Interviewer: What surface does this nanobody cover on its target, a DUF4911 domain-containing protein?

Designer: A patch of helices, loops and a little strand, mixing aromatic side chains with charged ones. All structures and outcomes here are computed, so statements about binding describe predicted interfaces that no experiment has tested.

Interviewer: The target sequence is: MKDKPQTIKATIASGFLDQYIEMLVPALKRKFDVKPGIEGSIFMESGGTDEMLIRFLSNDETAQDIFDFINSKWQFESEPQLIS

The starting binder is: DVQLVESGGGLVQAGGSLRLSCAASGFTLSDFSMYWGRQAPGKGREWVSAINKDGEYTAYASSVKGRFTISRDNAKNTLYLQMNNLKPEDTALYYCAKHQRVNGKSEEYWGQGTQVTVSS

The predicted pose of the binder on its target:
């Protein structure tokens, strides 16, 4: 198994990116020993939501574990996606 | 009907403590990330603290970190804010909040709030 760039795309309520970053960055570092980069995108006509991109290095098995972890423990405005 | 009812505010002297409660009804609290915010007189609202669905992960504004603790008891459908070492600048209306979808849009929903007044 070989580490590679991984991306999780998630949709959150507008204006809450900083709160999610402050919770997620330490959580992923402590539980999975990854250092995520998290950034938001502004989508026109998003219905009061922003897209959040969570990027890190891991193998695919760990990426699935990270996805399951964040999907189960935080509220999102639509189902998150793991992008390979 | 979705309702958030805050309580536990009051007048307290600087250095004191208060514990705020937010009773939720009309929805299952554990399905939602939850937030505390505050609004001081003549100022905009600012976020204070956030907590994930099971309560394991939290975030705090820098002005309250180390003094305030957010927690939740999902079995009681209740959110808490323990406020220690209170300062006059913590004086504000405190409210709990969540996001919900209304007519296809994500909107913030908050209670009426509970007043905290910290005197010197």
């Amino acid at each position: 198994m070989k580490d590679k760039p991984q991306t999780i795309k998630a949709t959150i309520a507008s204006g809450f990116l900083d709160q999610y970053i402050e919770m997620l960055v330490p959580a992923l570092k402590r539980k999975f020993d990854v250092k995520p980069g998290i950034e938001g995108s502004i989508f026109m006509e998003s219905g009061g939501t922003d897209e959040m991109l969570i990027r890190f290095l891991s193998n695919d098995e760990t990426a699935q574990d990270i996805f399951d972890f964040i999907n189960s423990k935080w509220q999102f405005e639509s189902e998150p996606q793991l992008i390979s | 009907d979705v309702q958030l009812v805050e309580s536990g505010g009051g007048l307290v002297q600087a250095g004191g403590s208060l514990r705020l409660s937010c009773a939720a009804s009309g929805f299952t609290l554990s399905d939602f990330s939850m937030y505390w915010g505050r609004q001081a007189p003549g100022k905009g609202r600012e976020w204070v603290s956030a907590i994930n669905k099971d309560g394991e992960y939290t975030a705090y504004a820098s002005s309250v970190k180390g003094r305030f603790t957010i927690s939740r008891d999902n079995a009681k459908n209740t959110l808490y804010l323990q406020m220690n070492n209170l300062k006059p600048e913590d004086t504000a209306l405190y409210y709990c909040a969540k996001h919900q979808r209304v007519n296809g849009k994500s909107e913030e929903y908050w209670g009426q709030g509970t007043q905290v007044t910290v005197s010197s």

Numbering runs sequentially along each chain, not by an antibody scheme. Each round edits the template, the best design so far. What does K53E in the binder's CDR2 do?

Designer: Predicted binding is far weaker. Binder K53 rests against target K73 and W74 and hydrogen-bonds to the backbones of S72 and K73. With glutamate, no reliable pose emerges, perhaps because a carboxylate sits poorly against that partly nonpolar surface.

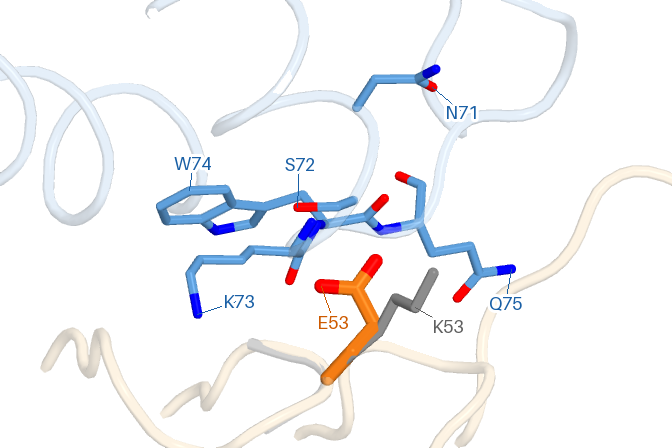
K53E is overlaid on the earlier pose near target S72, K73 and W74, with the old side chain gray, the new one orange and target residues blue. Only one of the repeated predictions is pictured each time, with dashes for its possible hydrogen bonds; some don't hold up in repeat predictions, and the text doesn't count them.

Interviewer: And K53L?

Designer: It comes out ahead in the prediction and becomes the template. Leucine keeps the backbone bond to target K73 and the packing against K73 and W74. The S72 bond goes, as does binder A50's contact with target M23, so nonpolar fit here seems to matter more.

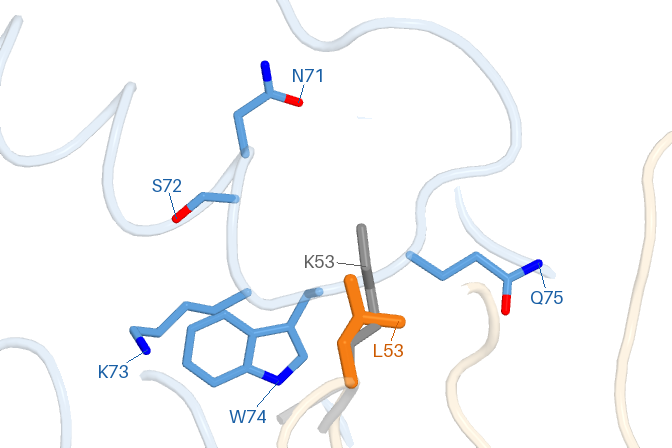
K53L is shown beside target S72, K73 and W74.

Interviewer: What about D54V, next door?

Designer: Predicted affinity falls sharply. Binder D54 forms a salt bridge with target K73, which valine cannot do, and the variant has no dependable placement.

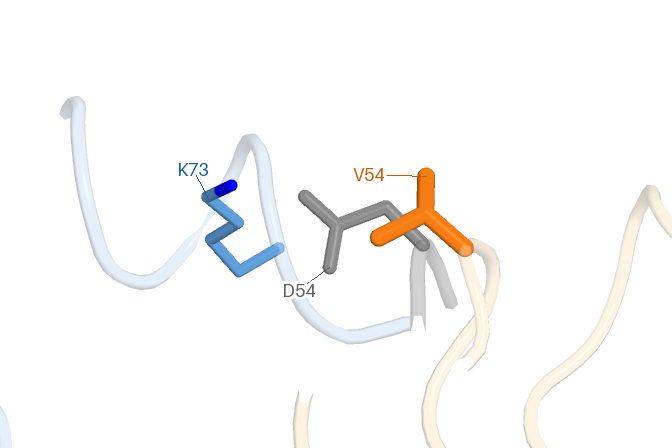
D54V is shown with target K73.

Interviewer: How does N52L fare, also in CDR2?

Designer: It finishes far behind in the prediction. Binder N52 lies against target W74 and hydrogen-bonds to the K73 backbone. Leucine is similar in size but lacks the side-chain amide, which may be why no convincing pose remains.

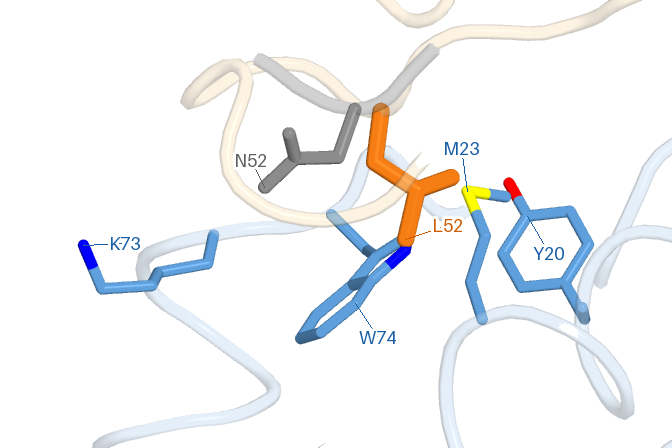
N52L is overlaid on the earlier pose near target K73 and W74.

Interviewer: And D54Y?

Designer: The modelled interaction gets much weaker. Tyrosine gives up the salt bridge to target K73 and only grazes S72, while binder A59 loses target Q19. Bulk apparently cannot replace the charge.

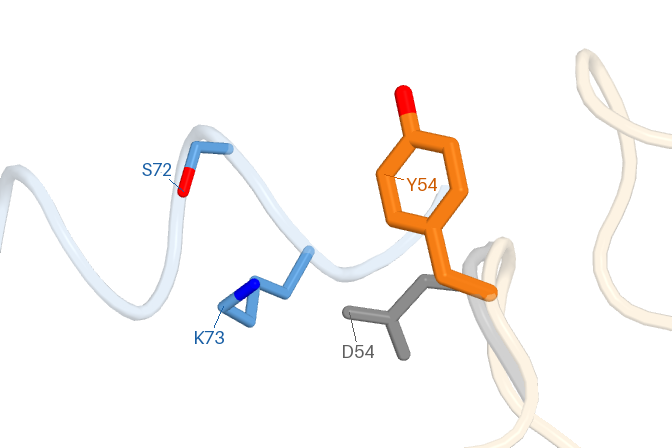
D54Y appears beside target S72 and K73.

Interviewer: What happens with Y35R in CDR1 plus D54S?

Designer: Predicted binding is far weaker, with no trustworthy pose. In the template, binder Y35 meets target F16 and binder D54 pairs with target K73. Putting charge beside the ring or removing the salt bridge could each be responsible.

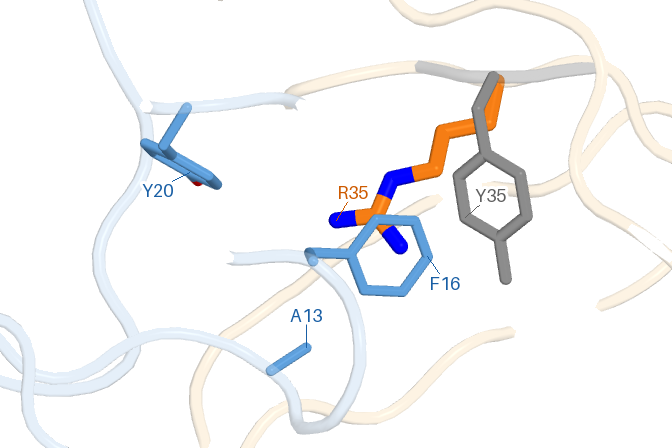
Y35R is overlaid on the earlier pose near target A13, F16 and Y20.

Interviewer: And D31N with Y35L, both in CDR1?

Designer: Predicted affinity falls. Binder L35 still meets target F16, and N31 brushes target Q75, where D31 has no steady contact. Binder S33 gains target Y20, but hydrogen bonds from binder Y60 to target E22 and binder S106 to target E77 disappear. The interface seems to shift, and neither edit can be blamed alone.

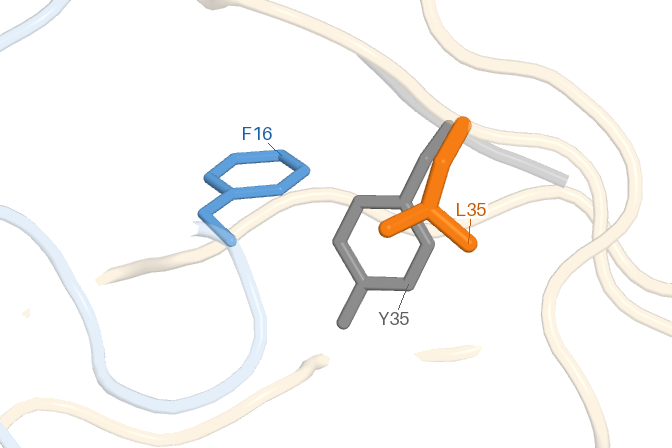
Y35L is shown against target F16.

Interviewer: How about L53Q with A59K, both in CDR2?

Designer: They come out far behind in the prediction, and the binder cannot be placed reliably. Binder L53 lies against target K73 and W74, and binder A59 against target Q19 and E22. Glutamine may weaken the first patch or lysine crowd the second; this round cannot separate them.

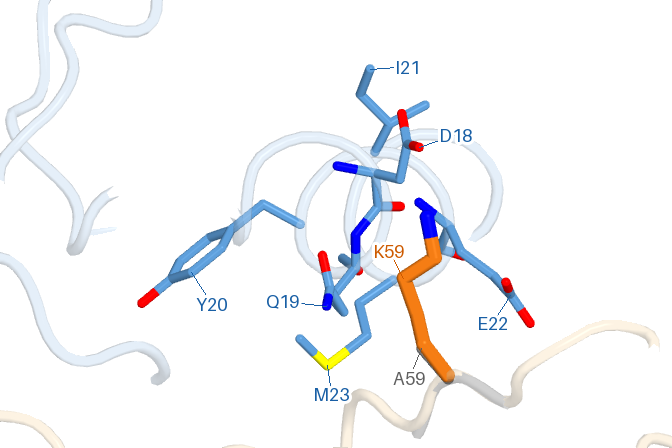
A59K is overlaid on the earlier pose near target Q19, E22 and M23.

Interviewer: What about I51Y in CDR2 with H99M in CDR3?

Designer: The modelled interaction gets much weaker. Binder position 51 only skims target M23 either way. Methionine keeps histidine's contacts with target A13 and F16 but loses the backbone hydrogen bond to Q75, and binder Y60 loses its bond to target E22. Those losses may outweigh new packing elsewhere, though either edit could cause them.

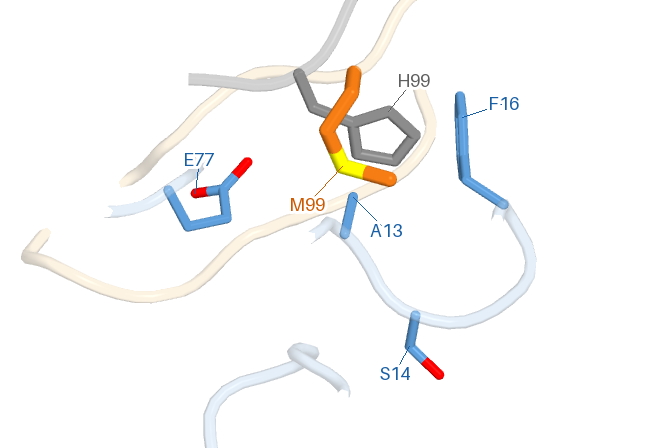
H99M appears with target A13, F16 and E77.

Interviewer: And H99P by itself?

Designer: Predicted binding is weaker. Proline keeps target F16 but loses A13 and the backbone bond to Q75, and binder S33 loses its backbone bond to Q75 too. Proline's rigid ring and missing backbone NH are plausible causes.

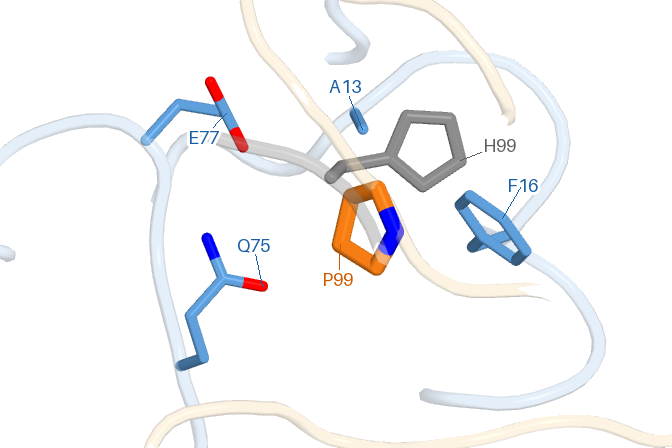
H99P is shown among target A13, F16 and Q75.

Interviewer: And H99I?

Designer: Predicted affinity rises, so H99I joins K53L in the template. Isoleucine preserves the contacts with target A13 and F16 and the backbone bond to Q75. Binder L53 now reaches target Q75, and binder E108 reaches target F16. A branched hydrocarbon probably suits this nonpolar spot better than histidine.

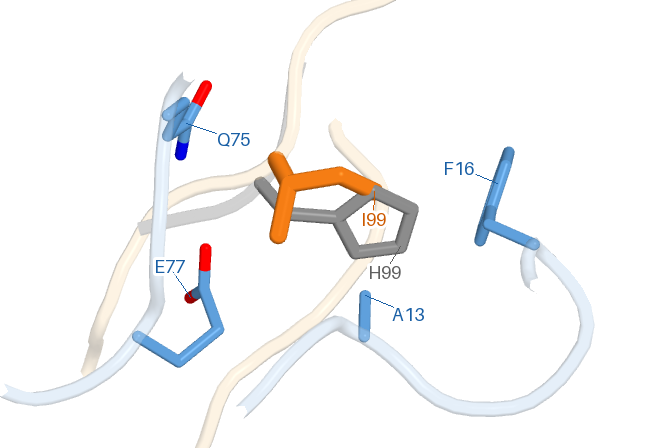
H99I is shown among target A13, F16 and Q75.

Interviewer: What does F32Y do in CDR1?

Designer: Predicted binding is about unchanged, and the template stays. Either ring only grazes target Q75, so the added hydroxyl seems to have little to do.

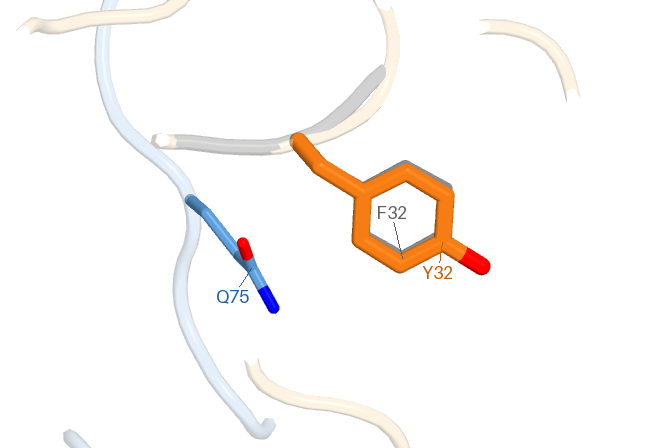
F32Y appears beside target Q75.

Interviewer: And F32Y together with D54L?

Designer: Predicted affinity falls steeply, leaving no credible pose. Since F32Y alone is neutral, the likely cause is D54L, which removes the acid that pairs with target K73.

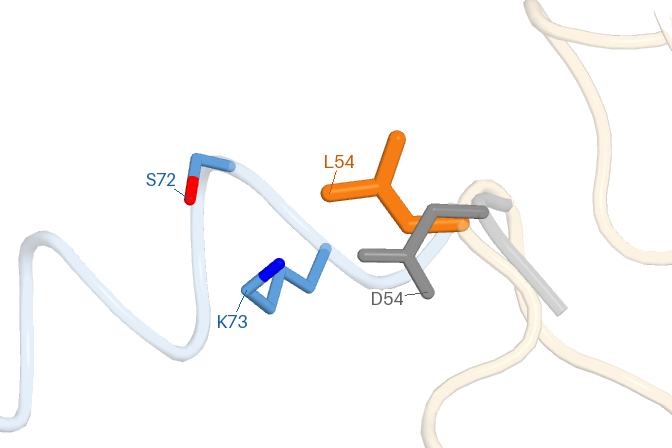
D54L is overlaid on the earlier pose near target S72 and K73.

Interviewer: How about S33V in CDR1 with E108V in CDR3?

Designer: The modelled interaction gets stronger, and both enter the template. Binder V33 keeps serine's backbone bond to target Q75 and adds packing against W74 and Q75. Binder V108 meets target F16, as glutamate does, but without a charge. Better nonpolar contact may outweigh the lost salt bridge from binder E56 to target K73, though each edit's share is unknown.

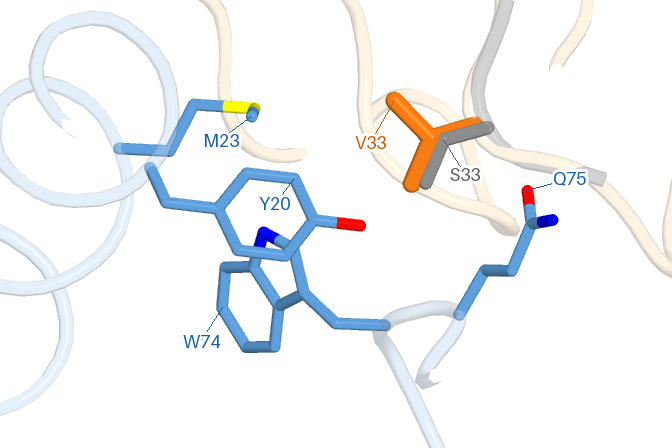
S33V is shown with target Y20, M23, W74 and Q75.

Interviewer: What about I99P?

Designer: It comes out far behind in the prediction. Proline touches target Q75 but loses the backbone bond to it, along with isoleucine's contacts with A13 and F16. Gains elsewhere, including binder E56's restored salt bridge, apparently cannot compensate.

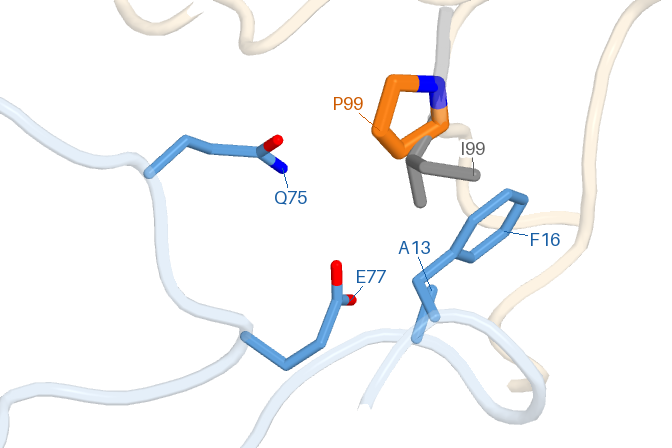
I99P appears among target A13, F16 and Q75.

Interviewer: And Y57D in CDR2?

Designer: Predicted affinity holds roughly level, so the template keeps tyrosine, which lies against target M23, A27, F69 and W74. Aspartate retains A27 and W74 and adds a salt bridge to target R30. That may offset the lost packing and binder N52's lost hydrogen bond to target K73.

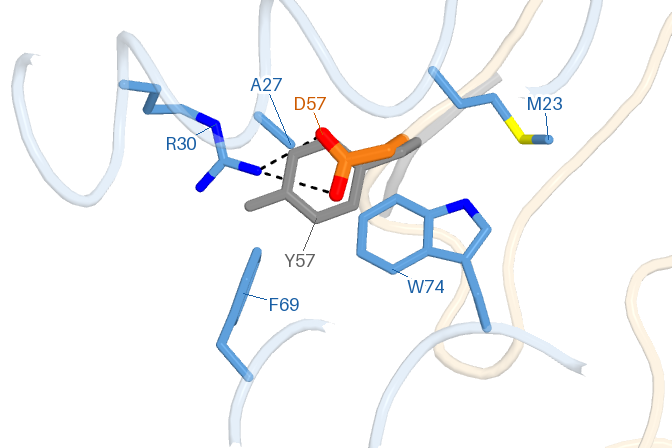
Y57D is shown with target M23, A27, R30, F69 and W74.

Interviewer: How do D31S and L53D fare together?

Designer: Predicted binding is far weaker, without a reliable pose. Binder D31 hardly reaches target Q75, whereas binder L53 sits against target K73, W74 and Q75. Given K53E, an acid at 53 is the likelier cause, though this round does not isolate it.

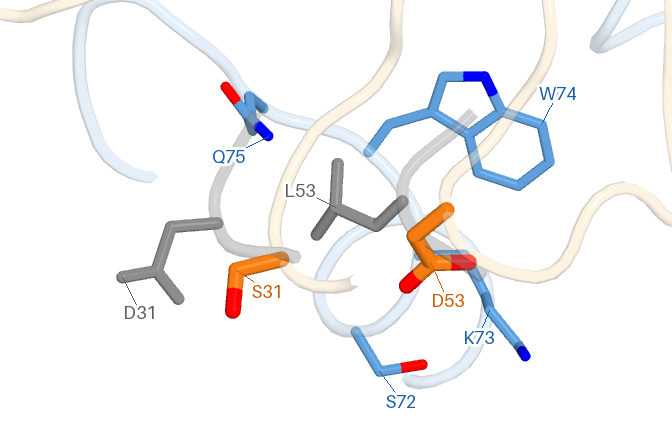
L53D and D31S appear with target S72, K73, W74 and Q75.

Interviewer: Which design ranks best overall?

Designer: The one carrying S33V, K53L, H99I and E108V, which comes out far ahead of the start in the prediction and has a confidently modelled interface. Its sequence is: DVQLVESGGGLVQAGGSLRLSCAASGFTLSDFVMYWGRQAPGKGREWVSAINLDGEYTAYASSVKGRFTISRDNAKNTLYLQMNNLKPEDTALYYCAKIQRVNGKSEVYWGQGTQVTVSS

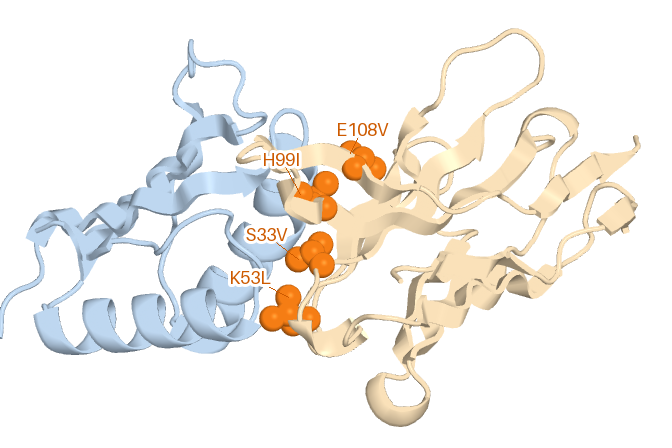
The whole final complex shows the target in pale blue and the binder in pale orange, with side chains that differ from the start as orange spheres.

Interviewer: What does this target want from a binder?

Designer: The predictions favor nonpolar cover for two aromatic residues. Target F16 takes binder Y35, I99 and V108, while target W74 takes binder V33 and L53, with the two valines supported only as a pair. Around target K73 they favor specific polar partners: binder D54 for its charge and the small amide of N52 beside its backbone. Backbone hydrogen bonds from binder 33 and 99 to target Q75 also look worth preserving.

Binder position 32 accepts phenylalanine or tyrosine, and 57 tyrosine or aspartate. The predictions argue against an acid at 53, leucine at 52, proline at 99, and giving up the negative charge at 54.